# Fitting a minibinder to ribonuclease VapC

How can a small protein grip a surface where greasy side chains lie among polar groups and exposed backbone? Covering the hydrocarbon is favorable, but every polar group stripped of water needs a new partner. That was the problem posed by a patch of helices and loops on ribonuclease VapC from Actinomycetes. All structures and binding effects described here were predicted by a model, and experiments might show otherwise.

The target: MNEPLSPALLATNVVIDLGDGLDPNSLPGGALYLSAITLAELSAGVSAAKTADEQGARLRRLQWVESSFVPLPFDAEAARFYGQLYGRIRAAGRQPRRRLADLQIAAIAGAHGWPLVTRNPSDFAGLEKLVTAIGV

The starting binder, 70 residues long: MEEFKENLKIAEIELEKMKSGEIDSALVVLPEQDENGEFHPRLYVVNDPEDLARLIKKNRKYIKELEERQ

Structure prediction before any mutation:
Amino acid sequence: MNEPLSPALLATNVVIDLGDGLDPNSLPGGALYLSAITLAELSAGVSAAKTADEQGARLRRLQWVESSFVPLPFDAEAARFYGQLYGRIRAAGRQPRRRLADLQIAAIAGAHGWPLVTRNPSDFAGLEKLVTAIGV
Amino acid sequence: MEEFKENLKIAEIELEKMKSGEIDSALVVLPEQDENGEFHPRLYVVNDPEDLARLIKKNRKYIKELEERQ
Repeated sequence: MNEPLSPALLATNVVIDLGDGLDPNSLPGGALYLSAITLAELSAGVSAAKTADEQGARLRRLQWVESSFVPLPFDAEAARFYGQLYGRIRAAGRQPRRRLADLQIAAIAGAHGWPLVTRNPSDFAGLEKLVTAIGV
Repeated sequence: MEEFKENLKIAEIELEKMKSGEIDSALVVLPEQDENGEFHPRLYVVNDPEDLARLIKKNRKYIKELEERQ
């Protein structure tokens, strides 16, 4: 039984790429969400900009994001999912990737049962029982 | 409310572009009602003009209901 419009959670770098001209055809059709962790990363990025032009561009992206999404929280269920993802990565002899925020975002997606849209789907290889990663 | 109306106009323009073949996919922001009855913006990628037409029709109803509650 097919749902007409399926939800998906966007990783932070996919949200950034949307503002930088990512072709919408590369995304799964349906309702798109982002997490509060992504919002925090984008907000911090405005302050971290090294030029006024860059700061302005990042602020405009943040404003668009705030008008286009209500961010999903990293709640207790997501926190429990995070622990499962972390443990499974460690049991496979791997380290979590460079930023733990990416794993927290994946945990939000997993807790909702929604796919994660990411530029790095290989980071989630072997975790298909917990989270579905869609590469873009 | 004015953002939802403007976004609906944008979605209608995107639908006409899909019908004409100018674009294959539309990226639109439309209201979605949560479990508490509150409306929130939601981003959609729509690859089928029939799906976009349905979203637009649904959202015209939402906007009309919101106007009637005021």

Mutations were always in the binder, and target residues are identified as such.

## 1. L27→E, V29→F and L55→V

On the binder's first strand, L27 grazed target L18 and L32, and V29 rested against target S68. On its second helix, L55 brushed target L5. The variant underperformed the starting design in silico, with no reliable pose. Charge near target leucines or the bulky ring may have been responsible.

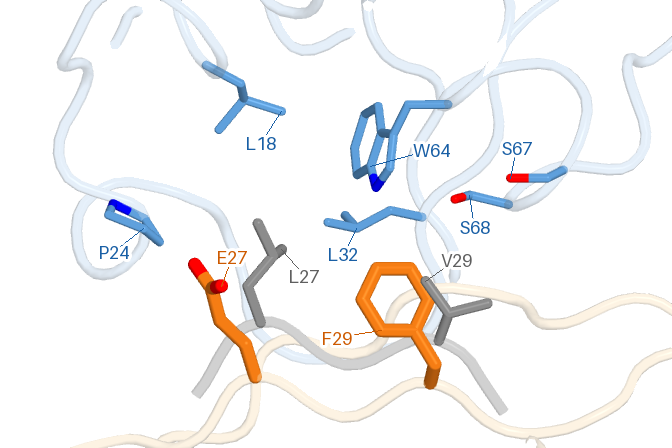
L27→E and V29→F near target L18, L32 and S68, with old side chains gray, new ones orange and target residues blue. Each close-up shows one of several predicted models, with close polar atoms joined by dashes; the discussion ignores those that don't recur across predictions.

## 2. D24→E and Y44→K

Loop residue D24 skimmed target N25, while Y44, on the second strand, lay against target L5 and A31. The modelled interface held level. E24 and the binder's S25 backbone gained hydrogen bonds to target N25, while K44 kept only target A31. Gains and losses may have cancelled.

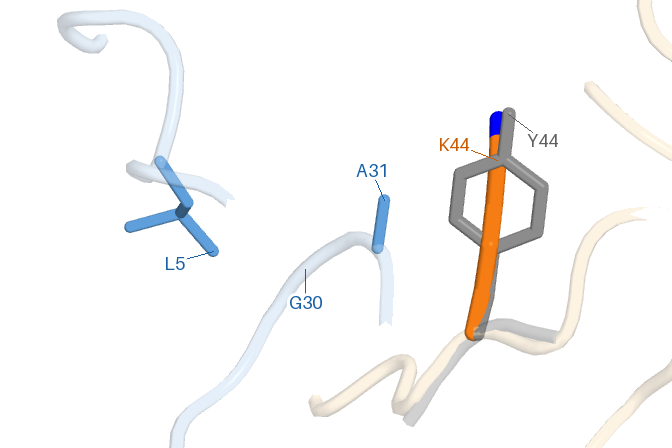
Y44→K beside target L5, G30 and A31.

## 3. R42→Q, Y44→E and L55→R

Second-strand R42 contacted target A31 and Y33, Y44 met target L5 and A31, and L55 grazed target L5. Computed performance stayed about the same. Q42 added hydrogen bonds to target Y33 and the target L32 backbone, and E44 met target G30 and A31. Losing target L5 perhaps offset these additions.

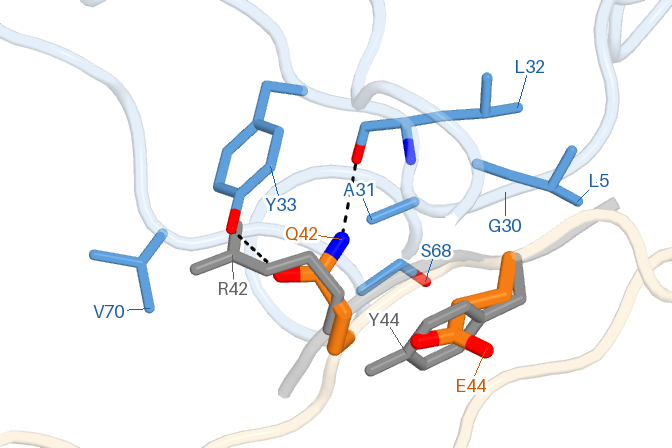
R42→Q and Y44→E near target A31, L32 and Y33.

## 4. P41→I and V45→Y

On the second strand, P41 sat against target S67, S68 and V70. V45 touched target L27, G29 and L32 and shared a backbone hydrogen bond with target G30. The modelled interface deteriorated, leaving no dependable placement. Either larger side chain might have crowded the strand.

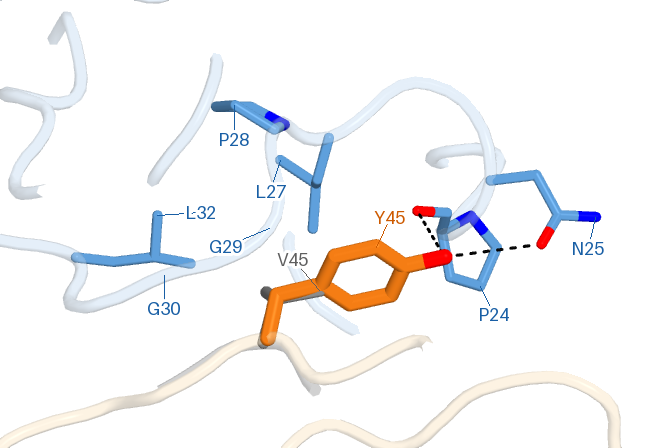
V45→Y among target L27, G29 and L32.

## 5. P41→L and Y44→L

Leucines replaced the proline beside target S67, S68 and V70 and the tyrosine against target L5 and A31. This pair underperformed in silico and could not be placed confidently. Suspicion fell again on bulk at position 41, although it was not tested alone.

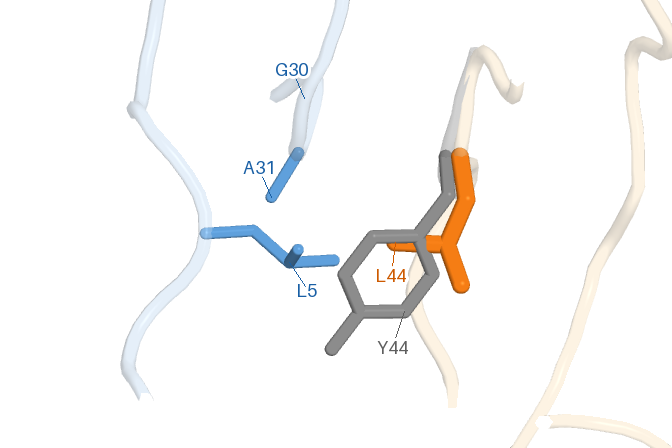
Y44→L beside target L5 and A31.

## 6. D51→E and L55→Y

In the second helix, D51 had no lasting target contact, and L55 only brushed target L5. The modelled interface was essentially unchanged. Neither new residue engaged the target steadily, which probably explains the indifference.

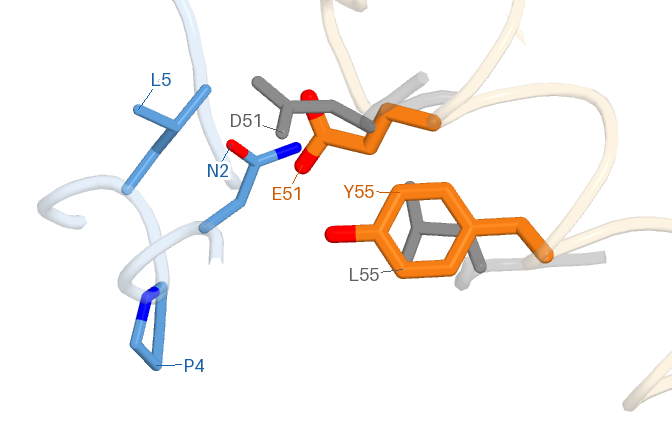
L55→Y and D51→E near target N2, P4 and L5.

## 7. P41→S and R42→M

P41 touched target S67, S68 and V70, and R42 leaned on target A31 and Y33. In silico, the result was roughly a tie. S41 retained only target S68, while M42 kept both of arginine's partners. Apparently a small residue could serve at 41, and the contacts at 42 needed no charge.

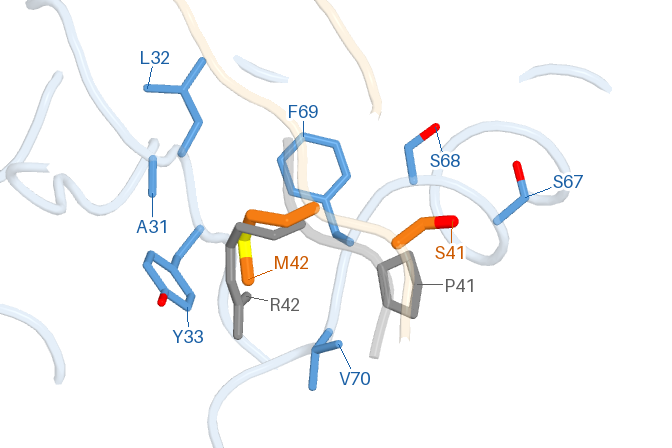
R42→M and P41→S near target A31, Y33 and S68.

## 8. L43→K and V45→M

L43, midway along the second strand, nestled against target L32, W64 and F69, with backbone hydrogen bonds to target L32 and S68. V45 met target L27, G29 and L32. The modelled interface deteriorated, and no credible pose emerged. Burying lysine's charge among hydrophobic residues was a likely cost.

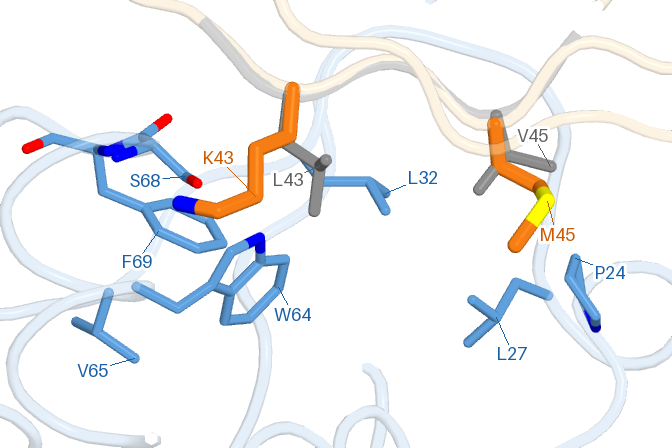
L43→K and V45→M laid onto the earlier design's pose, near target L27, L32, W64 and F69.

## 9. D24→K, S25→G and P41→R

D24 grazed target N25, S25 touched target P24 and hydrogen-bonded to target N25, and P41 met target S67, S68 and V70. The variant underperformed in silico, its placement uncertain. The altered loop or the long arginine could each have contributed.

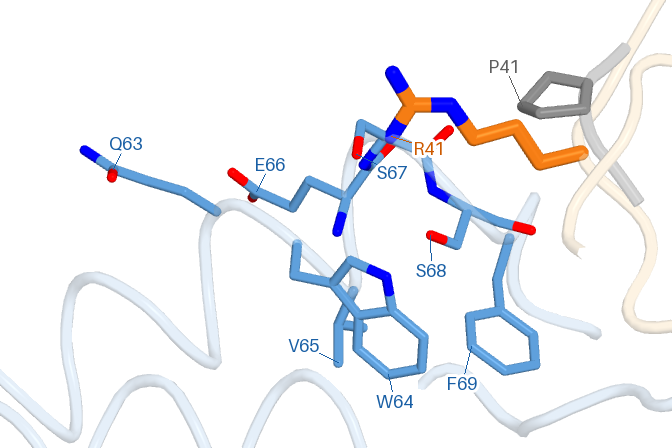
P41→R laid onto the earlier design's pose, beside target S67 and S68.

## 10. V45→M and D51→E

V45 lay against target L27, G29 and L32, while D51 lacked a steady partner. The modelled interface improved, and this variant replaced the start as the best design so far.

M45 kept the backbone bond to target G30 and contacted target L27, P28 and G29. E51 reached target L5, and binder L27 settled against target L27. Flexible methionine may have followed this loop better than branched valine, though the longer glutamate could also have helped.

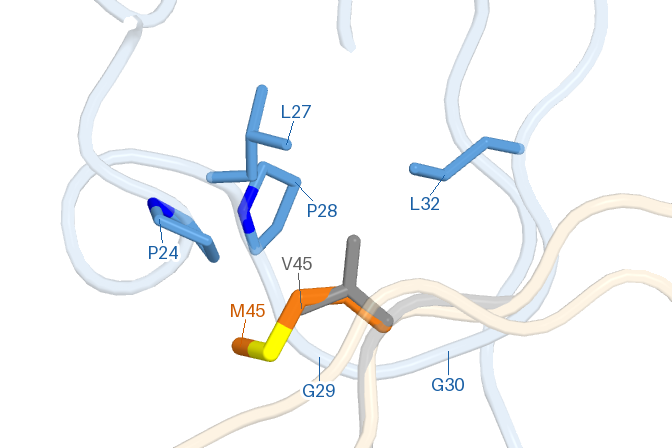
V45→M beside target L27, P28, G29 and G30.

## 11. E3→K and E32→Y

E3, on the first helix, skimmed target S67, and E32, on the first strand, skimmed target Y33. Against the new best design so far, the variant underperformed badly in silico. It had no trustworthy pose, which such faint contacts did not explain. The shift toward positive charge was one possible cause.

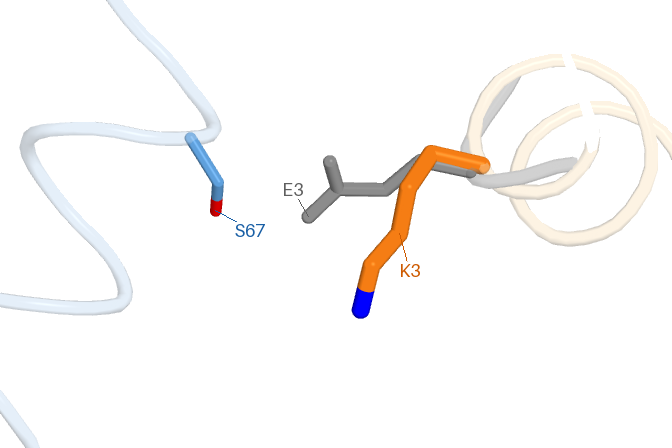
E3→K laid onto the earlier design's pose, near target S67.

## 12. E3→K, L27→F and P41→F

E3 brushed target S67, binder L27 rested on target P24 and L27, and P41 met target S67 and S68. The modelled interface deteriorated sharply, with no convincing arrangement. The rings may have overfilled the space, although E3→K was also a suspect.

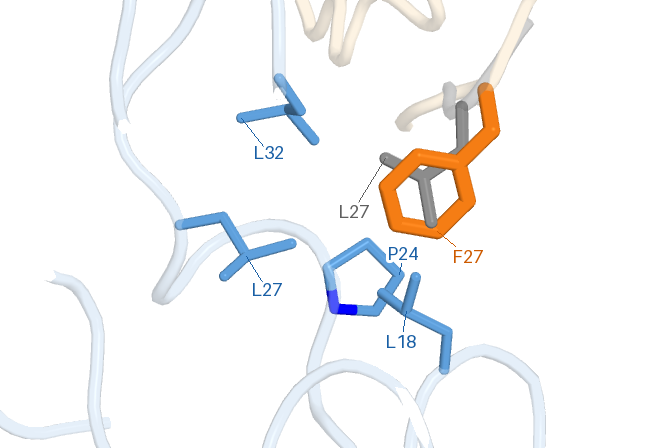
Binder L27→F near target L18, P24, L27 and L32.

## 13. E3→I and P41→V

Branched hydrocarbons replaced E3, which grazed target S67, and P41, which contacted target S67 and S68. The design underperformed by a wide margin in silico and lacked a reliable pose. Valine may have fitted poorly where proline's compact ring sat, or losing the acid at position 3 may have mattered.

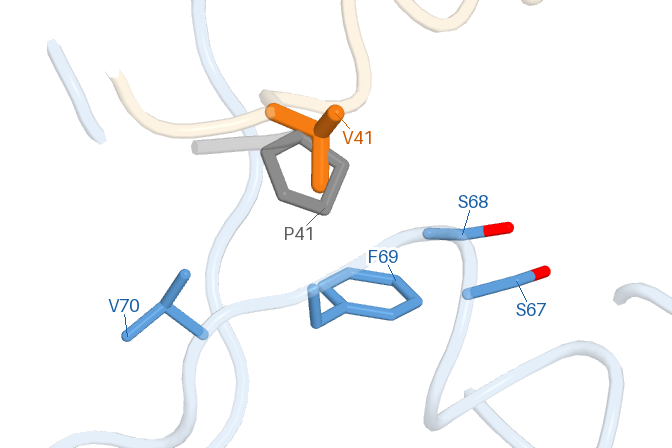
P41→V beside target S67, S68 and V70.

## 14. S25→M, P41→G and E51→D

S25 hydrogen-bonded to target N25, P41 lay against target S67 and S68, and E51 touched target L5. The modelled interface deteriorated. M25 traded the hydrogen bond for contact with target P24, G41 and D51 made only glancing contacts, and M45 lost target L27. Several small losses seem to have accumulated.

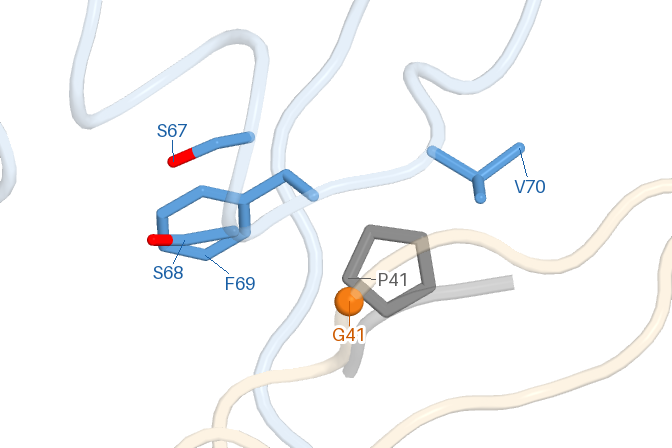
P41→G near target S67, S68, F69 and V70.

## 15. E3→D, E32→Q and R42→Q

E3 and E32 lightly touched target S67 and Y33, respectively, while R42 rested on target A31 and Y33. This combination outperformed the best design so far in silico and was carried forward.

Q42 kept both contacts and added a hydrogen bond to the target L32 backbone. D3 had no steady partner, and Q32 still grazed target Y33. The new bond plausibly helped, but it had also appeared in trial 3 without a net gain, so the accompanying residues probably mattered.

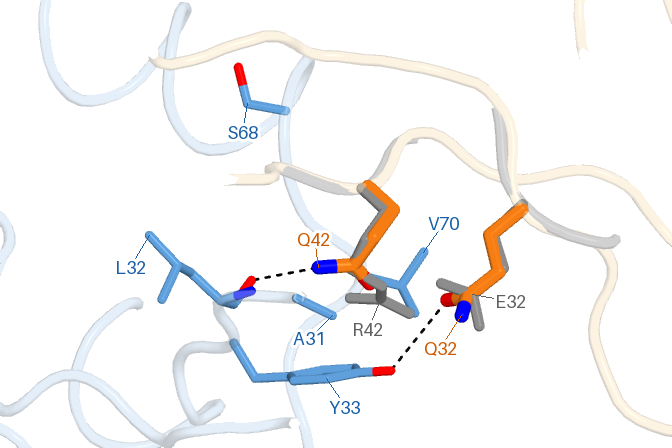
R42→Q and E32→Q near target A31, L32 and Y33.

## 16. Q42→V and E51→R

Q42 contacted target A31 and Y33 and bonded to the target L32 backbone, while E51 lay against target L5. The modelled interface improved, and both mutations were kept.

V42 gave up the hydrogen bond but held target A31 and Y33, and R51 bonded to the target G29 backbone. D24 replaced S25 in bonding to target N25, Y44 gained target G30, and M45 gained target N25. Meanwhile, binder L27 lost target L27, and P41 lost target S67. Valine's preference for strands and arginine's reach toward a backbone carbonyl were both plausible contributors.

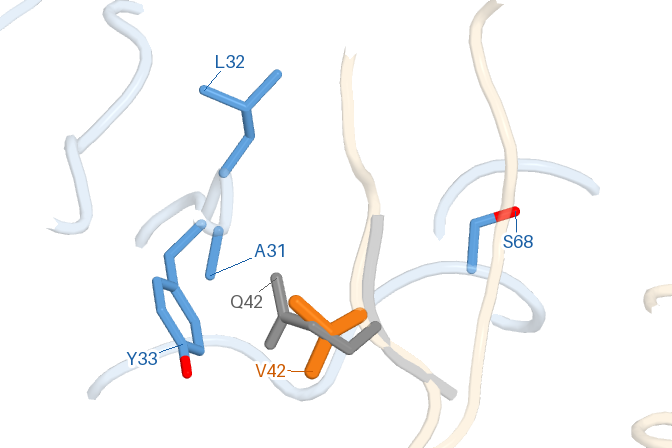
Q42→V beside target A31, L32 and Y33.

## 17. D3→K, Q32→Y and V42→R

D3 had no lasting contact, Q32 skimmed target A31 and Y33, and V42 sat against that same pair. The modelled interface deteriorated severely. K3 reached target S67 and R42 added a hydrogen bond to target Y33, while Y32 had no steady partner and M45 lost target N25. These contacts hardly explained the drop. As in trial 11, added positive charge or tyrosine at 32 may have been costly.

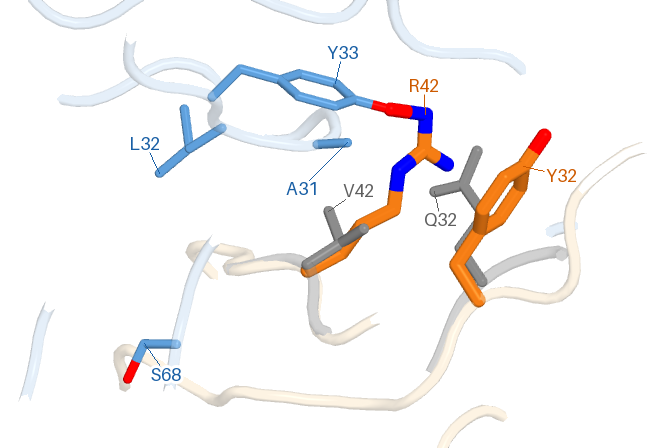
V42→R and Q32→Y near target A31 and Y33.

## What the predictions favor

The overall best design came from trial 16 and far outperformed the start in silico, with a confidently predicted interface. It carried E3→D, E32→Q, R42→V, V45→M and D51→R.

Its sequence: MEDFKENLKIAEIELEKMKSGEIDSALVVLPQQDENGEFHPVLYMVNDPERLARLIKKNRKYIKELEERQ

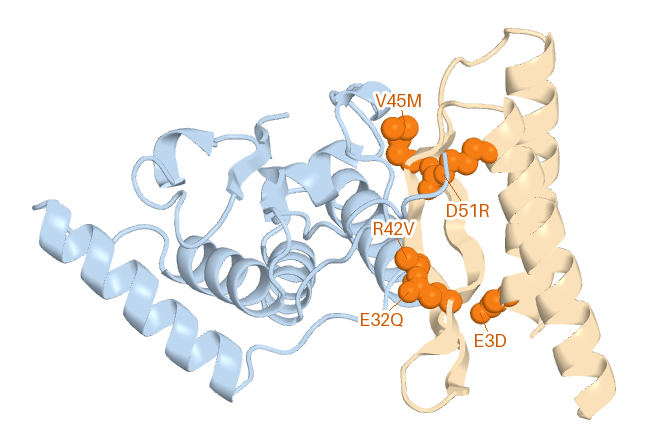
The final complex, with the target pale blue, the binder pale orange and side chains differing from the start as orange spheres.

The predictions favor a binder strand, positions 40 to 45, laid along the target's G30 to Y33 stretch. At its center, leucine 43 bonds to the target L32 backbone and contacts target L32, W64 and F69. Around it, they favor compact proline at 41, an uncharged residue such as valine at 42, and flexible, hydrophobic methionine at 45, while 44 appears more tolerant. At the edges, they favor hydrogen-bonding partners: D24 and N47 for target N25, and R51 for the target G29 backbone.

They disfavor designs with larger or branched residues at 41, charge at 43, glutamate or phenylalanine at 27, lysine or isoleucine at 3, or tyrosine at 32. Because every trial combined mutations, each of these single-position preferences remains an inference.